The target is the flagellar protein FliT from Rhodocyclales.

Target sequence: MPHELEHYETMCRISIMMLEAARQNDWTRLGLLEAEVAGLRDHLQALGEAGKPSELSESQRARKRELIQLMLDHDREIRQHTEPWMASMRRLFAGASIEKNLRKAYGTGH

Starting binder: MSEPSVEELERVIDEEMSEEMKKSLEEYKEAIKNGDRERAREIGAEGFREAREKKESPAVVLIFWYLFSETSPSSGSAPPFRVFFLRFLR

The two are predicted to dock like this:
């Protein structure tokens, strides 16, 4: 298995664990897992920037596309679990002076 | 596991958040009030990391993740979940 494809397989496995954490409202574990995925993502980015061409076969490219789609599906569900909390936090901080002061500073700071 | 509401978030801040994290939240608010967006982002990012390391309640972790996300620049930075996949669409 090519090194690139191994990274996508690993990232997909971690995304499943991230989804499980989100389903359990285990935001601490979700945050730790996201940091691990970010490290793998940055490593893949560095390899691509080193100029080495990807030499995946047709079947390996199809597997890569499948893994990316799976990770996007997992990301969508993770966001369904976090978004209600994010919406409530936006309401909390919109009612506090923080967001009002931000709008005032930017809206009138000519 | 409590349902997300403004009242539950207020309870988390009052009852679950450590005094150190409450101080960080107040420093974040002061930075925003002063228009110091870069300092606010640094406080949010450090608070997110510290809440995980000090094993604060999961809701406290999510609060600081939110604060960090709200102050991230739009170019090259996104909420942690979205940046995950955009770089691999090439």
């Amino acid at each position: 298995m090519p090194h690139e494809l191994e990274h996508y397989e690993t990232m997909c496995r971690i995304s499943i664990m991230m989804l499980e954490a989100a389903r359990q409202n285990d935001w601490t574990r979700l945050g730790l897992l996201e940091a691990e995925v970010a490290g793998l993502r940055d490593h893949l980015q560095a390899l691509g920037e080193a100029g080495k061409p990807s030499e995946l076969s047709e079947s390996q490219r199809a597997r890569k596309r499948e893994l990316i789609q799976l990770m996007l599906d997992h990301d969508r569900e993770i966001r369904q679990h976090t978004e209600p909390w994010m919406a409530s936090m936006r309401r909390l901080f919109a009612g506090a002076s923080i967001e009002k002061n931000l709008r005032k500073a930017y809206g009138t700071g000519h | 596991m409590s349902e997300p509401s403004v009242e539950e978030l207020e309870r988390v801040i009052d009852e679950e958040m450590s005094e150190e994290m409450k101080k960080s939240l107040e420093e974040y608010k002061e930075a925003i009030k002063n228009g110091d967006r870069e300092r606010a982002r640094e406080i949010g990012a450090e608070g997110f990391r510290e809440a995980r390391e000090k094993k604060e309640s999961p809701a406290v972790v999510l609060i600081f993740w939110y604060l960090f996300s709200e102050t991230s620049p739009s170019s090259g930075s996104a909420p942690p979940f979205r940046v995950f996949f955009l770089r691999f669409l090439r």

Every structure here is predicted, and every binding outcome is inferred from those models, with nothing measured.

## Mutant 1

The binder substitutions L9->Y and L62->N weaken the modelled interaction relative to the start, our first working design. Binder L62, in helix 4, lies against target W27, W85, M86 and M89, whereas asparagine keeps only W27. In helix 1, Y9 gains a hydrogen bond to target W85 but loses S88, and the binder shifts. A polar amide probably suits this greasy patch poorly, though either substitution could be responsible.

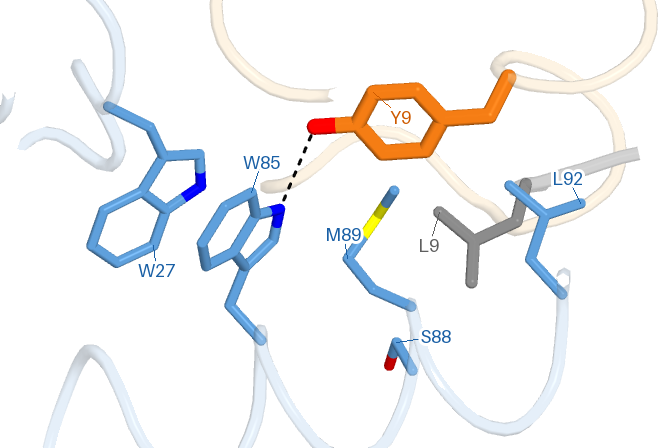
L9->Y near target W85, M89 and L92, with the old side chain gray, the new one orange and target residues blue. Dashes in these pictures mark polar contacts in a single prediction; a bond that most other predictions lack is treated as absent in the text.

## Mutant 2

With P80->E and F85->W, the binder scores about level with the working design. Loop position 80 loses its contact with target E34, and the larger ring at 85 only grazes target R41 and D75, where phenylalanine rested against D75. Neither old contact seems important, and the pair is not kept.

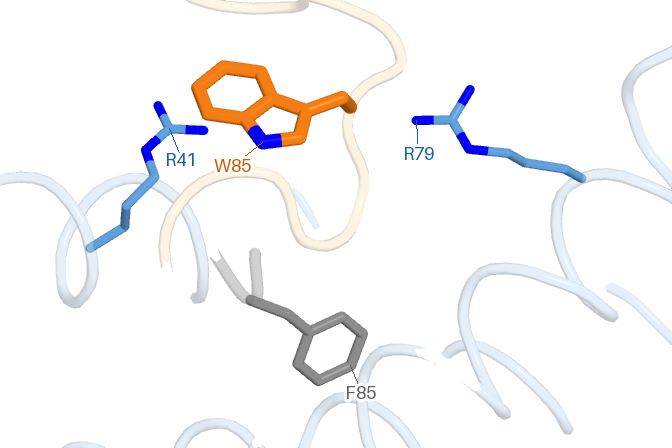
F85->W near target R41 and R79, with the old binder overlaid on the new pose.

## Mutant 3

The calculation strongly disfavors M1->I, I32->K, F48->I and R87->Y together. No reliable binding arrangement emerges, although binder M1 and F48 only brushed the target and the other two had no stable contact. The old contacts do not explain so large a loss.

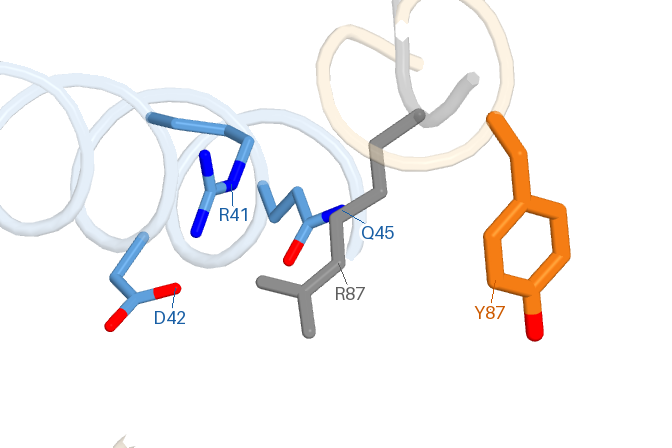
R87->Y with target R41, D42 and Q45.

## Mutant 4

R52->A with R87->E scores far below the working design. Binder R52, in helix 3, lay against target G31 and L32, while alanine just grazes T28. The binder moves, and its W65 loses target G31. Position 87 has no stable contact either way, so lost bulk at 52 is a plausible cause, though the charge reversal may contribute.

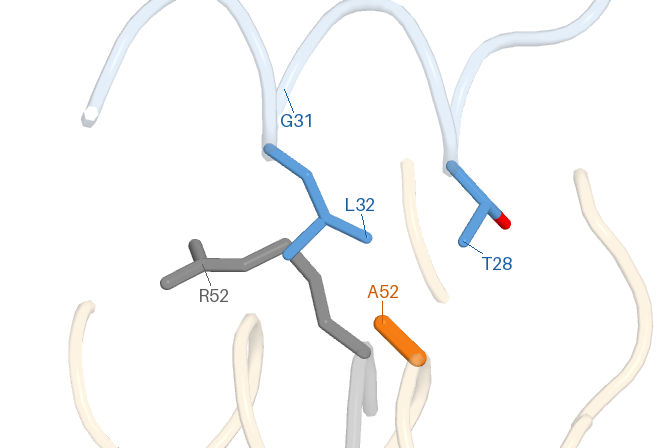
R52->A beside target T28, G31 and L32.

## Mutant 5

Combining E8->P, E10->D, Y66->H and R82->Y makes the modelled interaction much weaker. The binder can no longer be placed with confidence. Previously its Y66 covered target M86, M89, R90 and F93, E10 touched target L92, and R82 met target R79. Histidine offers less nonpolar surface and proline may disrupt helix 1, but their effects cannot be separated.

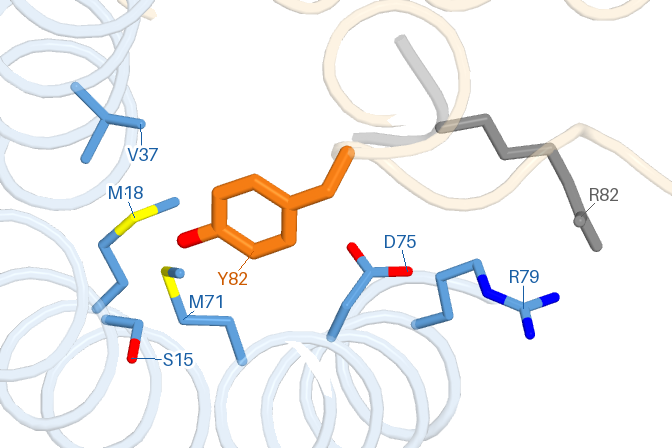
R82->Y with target M18, M71, D75 and R79.

## Mutant 6

L62->E plus Y66->K is heavily disfavored by the calculation, leaving no trustworthy pose. Both original side chains rested on target M86 and M89 and nearby aromatic rings. Burying charges there would mean stripping away their water with little compensation, a likely reason for the loss.

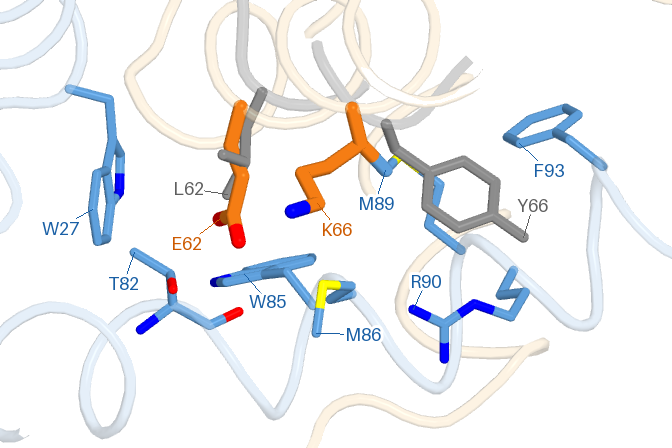
L62->E and Y66->K with target W27, W85, M86, M89 and F93.

## Mutant 7

P58->S, A59->N, S77->G and F85->K strengthen the modelled interaction, and all four enter the working design. Binder P58 simply leaned on target W27. In the shifted pose, serine keeps that contact and hydrogen-bonds to the backbone of target N25, W27 and T28. Binder N59 hydrogen-bonds to target W27 and lies against W85, both of which alanine hardly reached.

Position 77 remains without stable contact, and 85 loses target D75. The new polar contacts from helix 4 are thus the likeliest source of the gain, although no substitution is tested alone.

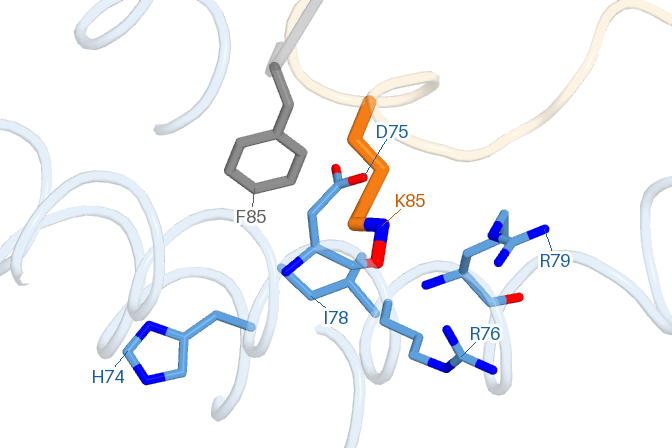
F85->K near target D75, I78 and R79, with the old binder overlaid on the new pose.

## Mutant 8

F84->M and R90->E leave the modelled interaction essentially unchanged and are not carried forward. Position 84 trades target R79 for S15 and M71, binder E90 forms a salt bridge with target K64, and binder L89 reaches target L72. Extra contacts need not improve a prediction.

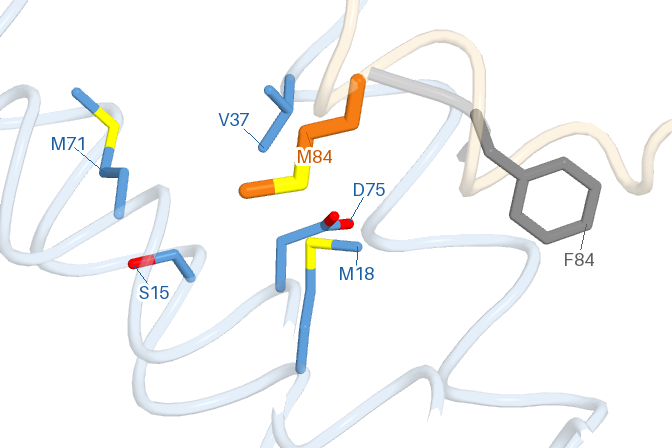
F84->M near target S15 and M71, with the old binder overlaid on the new pose.

## Mutant 9

The set E3->Q, F48->L, I63->D and L67->M scores far below the working design, with no dependable placement. Binder I63 and L67 had touched target M89 and F93 respectively, E3 met target P84, and F48 made only glancing contact. Aspartate at 63 is the chief suspect, since it brings a charge to the nonpolar face of helix 4.

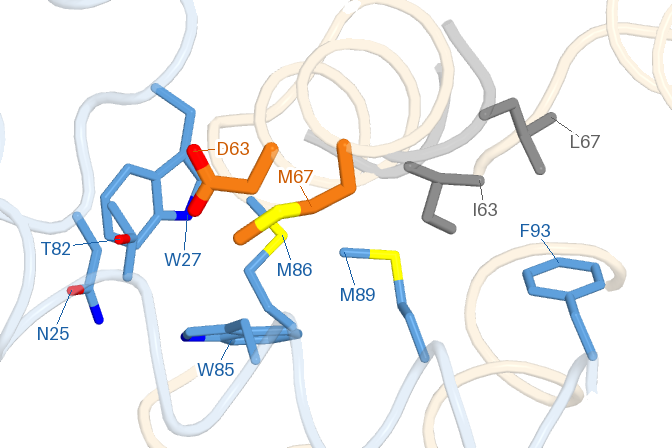
I63->D and L67->M near target M89 and F93, with the mutant overlaid on the earlier pose.

## Mutant 10

The calculation favors F48->K with R52->I, and both join the working design. Isoleucine retains arginine's packing against target T28 and L32 but gives up G31, including a backbone hydrogen bond. Binder K48 only skims target G31 and E34. Elsewhere, binder E3 gains a hydrogen bond to target S88, while S58 loses its bond to target W27's backbone. A compact hydrophobe may suit target L32, and lysine may complement the acidic E34, but neither can be credited alone.

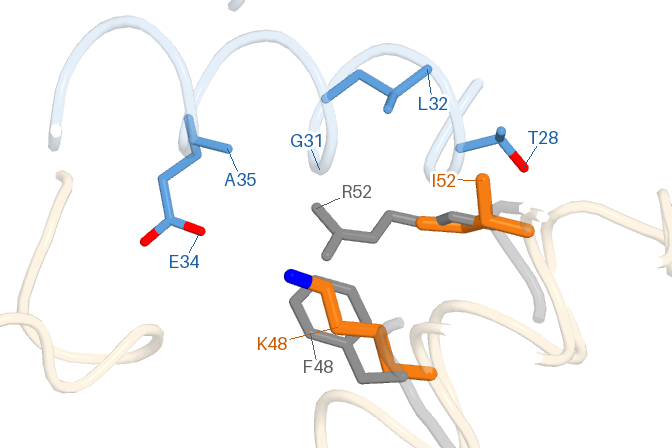
R52->I and F48->K with target T28, G31, L32 and E34.

## Mutant 11

After E3->Q, V6->H, N59->S and L86->R, the modelled interaction gets weaker. Position 3 loses its salt bridge to target R91 and its hydrogen bond to S88, and the shorter serine at 59 no longer bonds to target W27. Binder H6 exchanges packing against target R91 for a hydrogen bond to E99, while 86 stays unengaged. The pose changes, and the lost polar contacts apparently outweigh the new one.

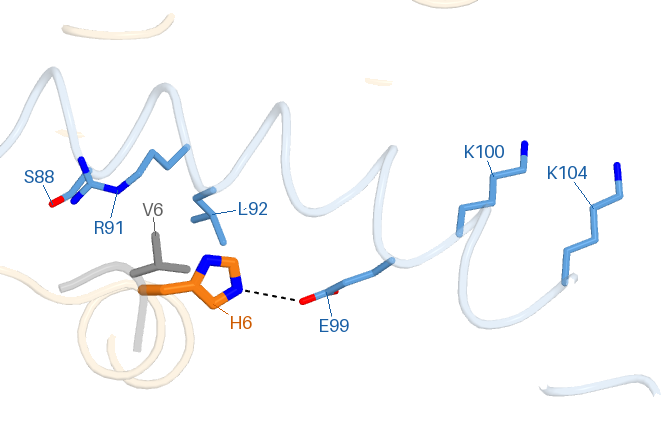
V6->H with target R91, L92 and E99.

## Mutant 12

W65->M together with F88->A scores below the working design. The broad tryptophan ring spanned target L30, G31 and E34, whereas methionine reaches only G31. The binder shifts, and its M1 and E3 lose contacts. Since binder F88 has no stable contact in the working design, the missing ring at 65 is the likelier cause.

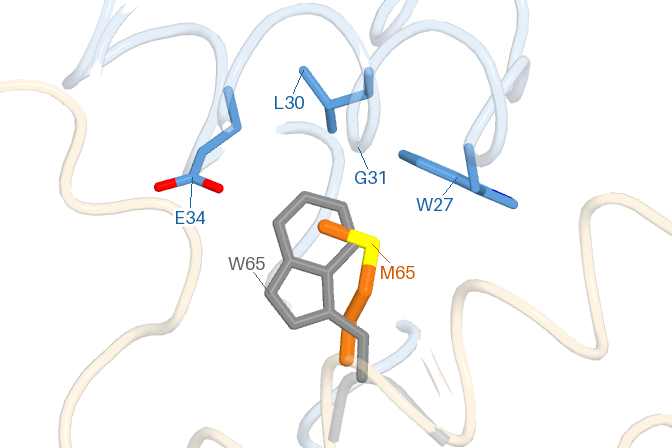
W65->M beside target L30, G31 and E34.

## Mutant 13

M1->S, L9->F, L62->Q and V83->Y greatly weaken the modelled interaction, and the binder's placement becomes uncertain. Both leucines had fitted against target W85 and M89, while binder M1 met target H81 and V83 met target D75 and I78. Glutamine fits the pattern of polar residues faring badly at 62, though always alongside other substitutions.

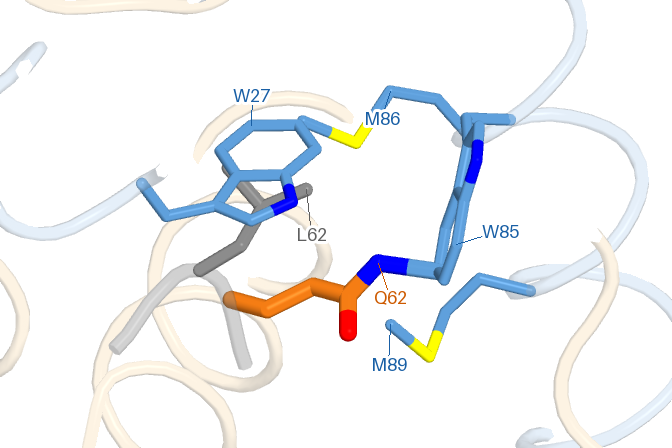
L62->Q with target W27, W85, M86 and M89.

## Mutant 14

A mutant carrying E26->R, Y66->F, R82->A and V83->G roughly ties with the working design and is not adopted. Phenylalanine preserves tyrosine's contacts with target M86, M89, R90 and F93, suggesting that the hydroxyl is dispensable. Positions 26 and 82 had little or no contact to lose. Position 83 lets go of target D75 and I78, perhaps offset by a new salt bridge from binder E70 to target R90.

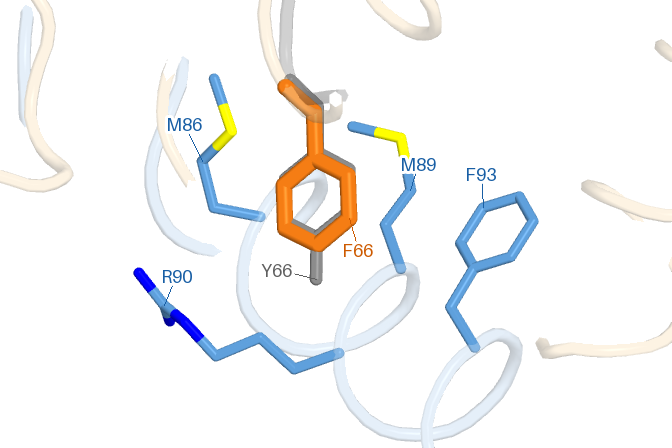
Y66->F with target M86, M89, R90 and F93.

## Mutant 15

I52->L and V83->Y are disfavored by the calculation. Leucine still touches target T28 and L32. Tyrosine at 83 meets target R41, giving up valine's contact with I78 and its backbone hydrogen bond to D75. Binder S58 gains backbone hydrogen bonds but loses target D26, and N59 loses its bond to target W27. Glycine shed the same contacts at 83 without a net penalty, so tyrosine's bulk or the rearrangement around helix 4 may matter more.

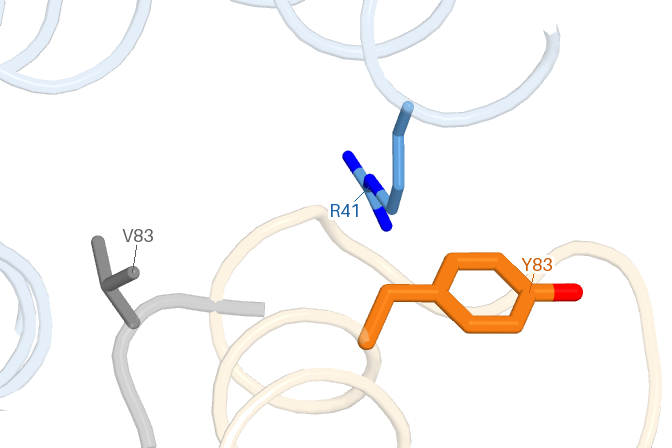
V83->Y near target R41, with the old binder overlaid on the new pose.

## Mutant 16

With E7->D, V61->Y, Y66->S and F81->W, the binder scores below the working design. Its Y61 adds target W27 and G31, W81 reaches target M18 and D75, and position 7 stays unengaged. Serine at 66, however, loses target R90 and F93. As the pose shifts, binder E3 loses its polar contacts and L62 loses target M86. Added rings elsewhere seemingly cannot replace the one at 66.

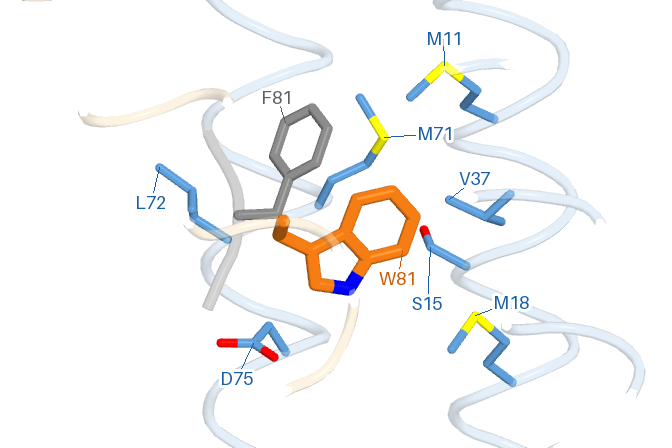
F81->W with target M18, V37, M71 and D75.

## Mutant 17

The modelled interaction becomes far weaker with M1->H, S58->I, N59->I and V83->R, and no convincing pose remains. Isoleucine side chains cannot form hydrogen bonds like those from binder S58 to target N25's backbone and from N59 to target W27. That may explain the loss, though the contacts of binder M1 with target H81 and of V83 with target D75 and I78 are also at stake.

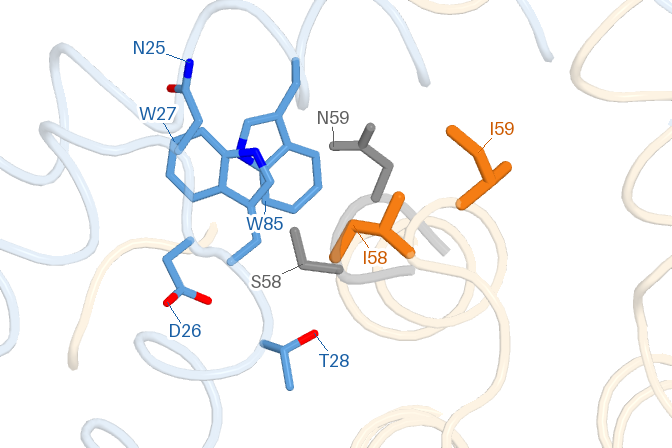
S58->I and N59->I with target N25, D26, W27 and W85.

## What FliT asks of a binder

The best design is mutant 10, which carries F48->K, R52->I, P58->S, A59->N, S77->G and F85->K. It scores far above the start, and its interface is predicted with confidence.

Final binder: MSEPSVEELERVIDEEMSEEMKKSLEEYKEAIKNGDRERAREIGAEGKREAIEKKESSNVVLIFWYLFSETSPSSGGAPPFRVFKLRFLR

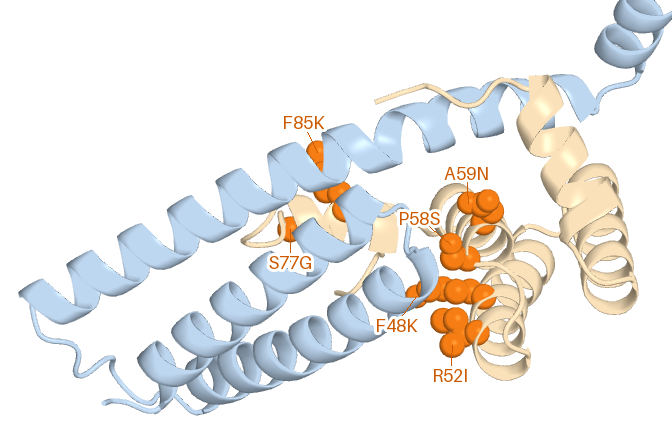
The final complex, with the target pale blue, the binder pale orange and side chains that differ from the start as orange spheres.

The predictions favor a nonpolar binder face against target W27, W85, M86, M89, L92 and F93. Leucines at 9 and 62, hydrophobic side chains at 63 and 67, and tyrosine or phenylalanine at 66 supply its core. Beside it, they favor tryptophan at 65 across target L30, G31 and E34, and isoleucine at 52 against target T28 and L32.

At the rim, the favored side chains are polar: serine at 58 and asparagine at 59 to hydrogen-bond with target N25 and W27, and glutamate at 3 to engage target S88 and R91. Contacts from the binder's C-terminal stretch appear more interchangeable.

Because substitutions always come in groups, these preferences remain inferences. The predictions argue against charged or polar residues at 62 and 63, losing the large rings at 65 and 66, shrinking 52 to alanine, placing bulky residues at 83, and making 58 and 59 hydrophobic.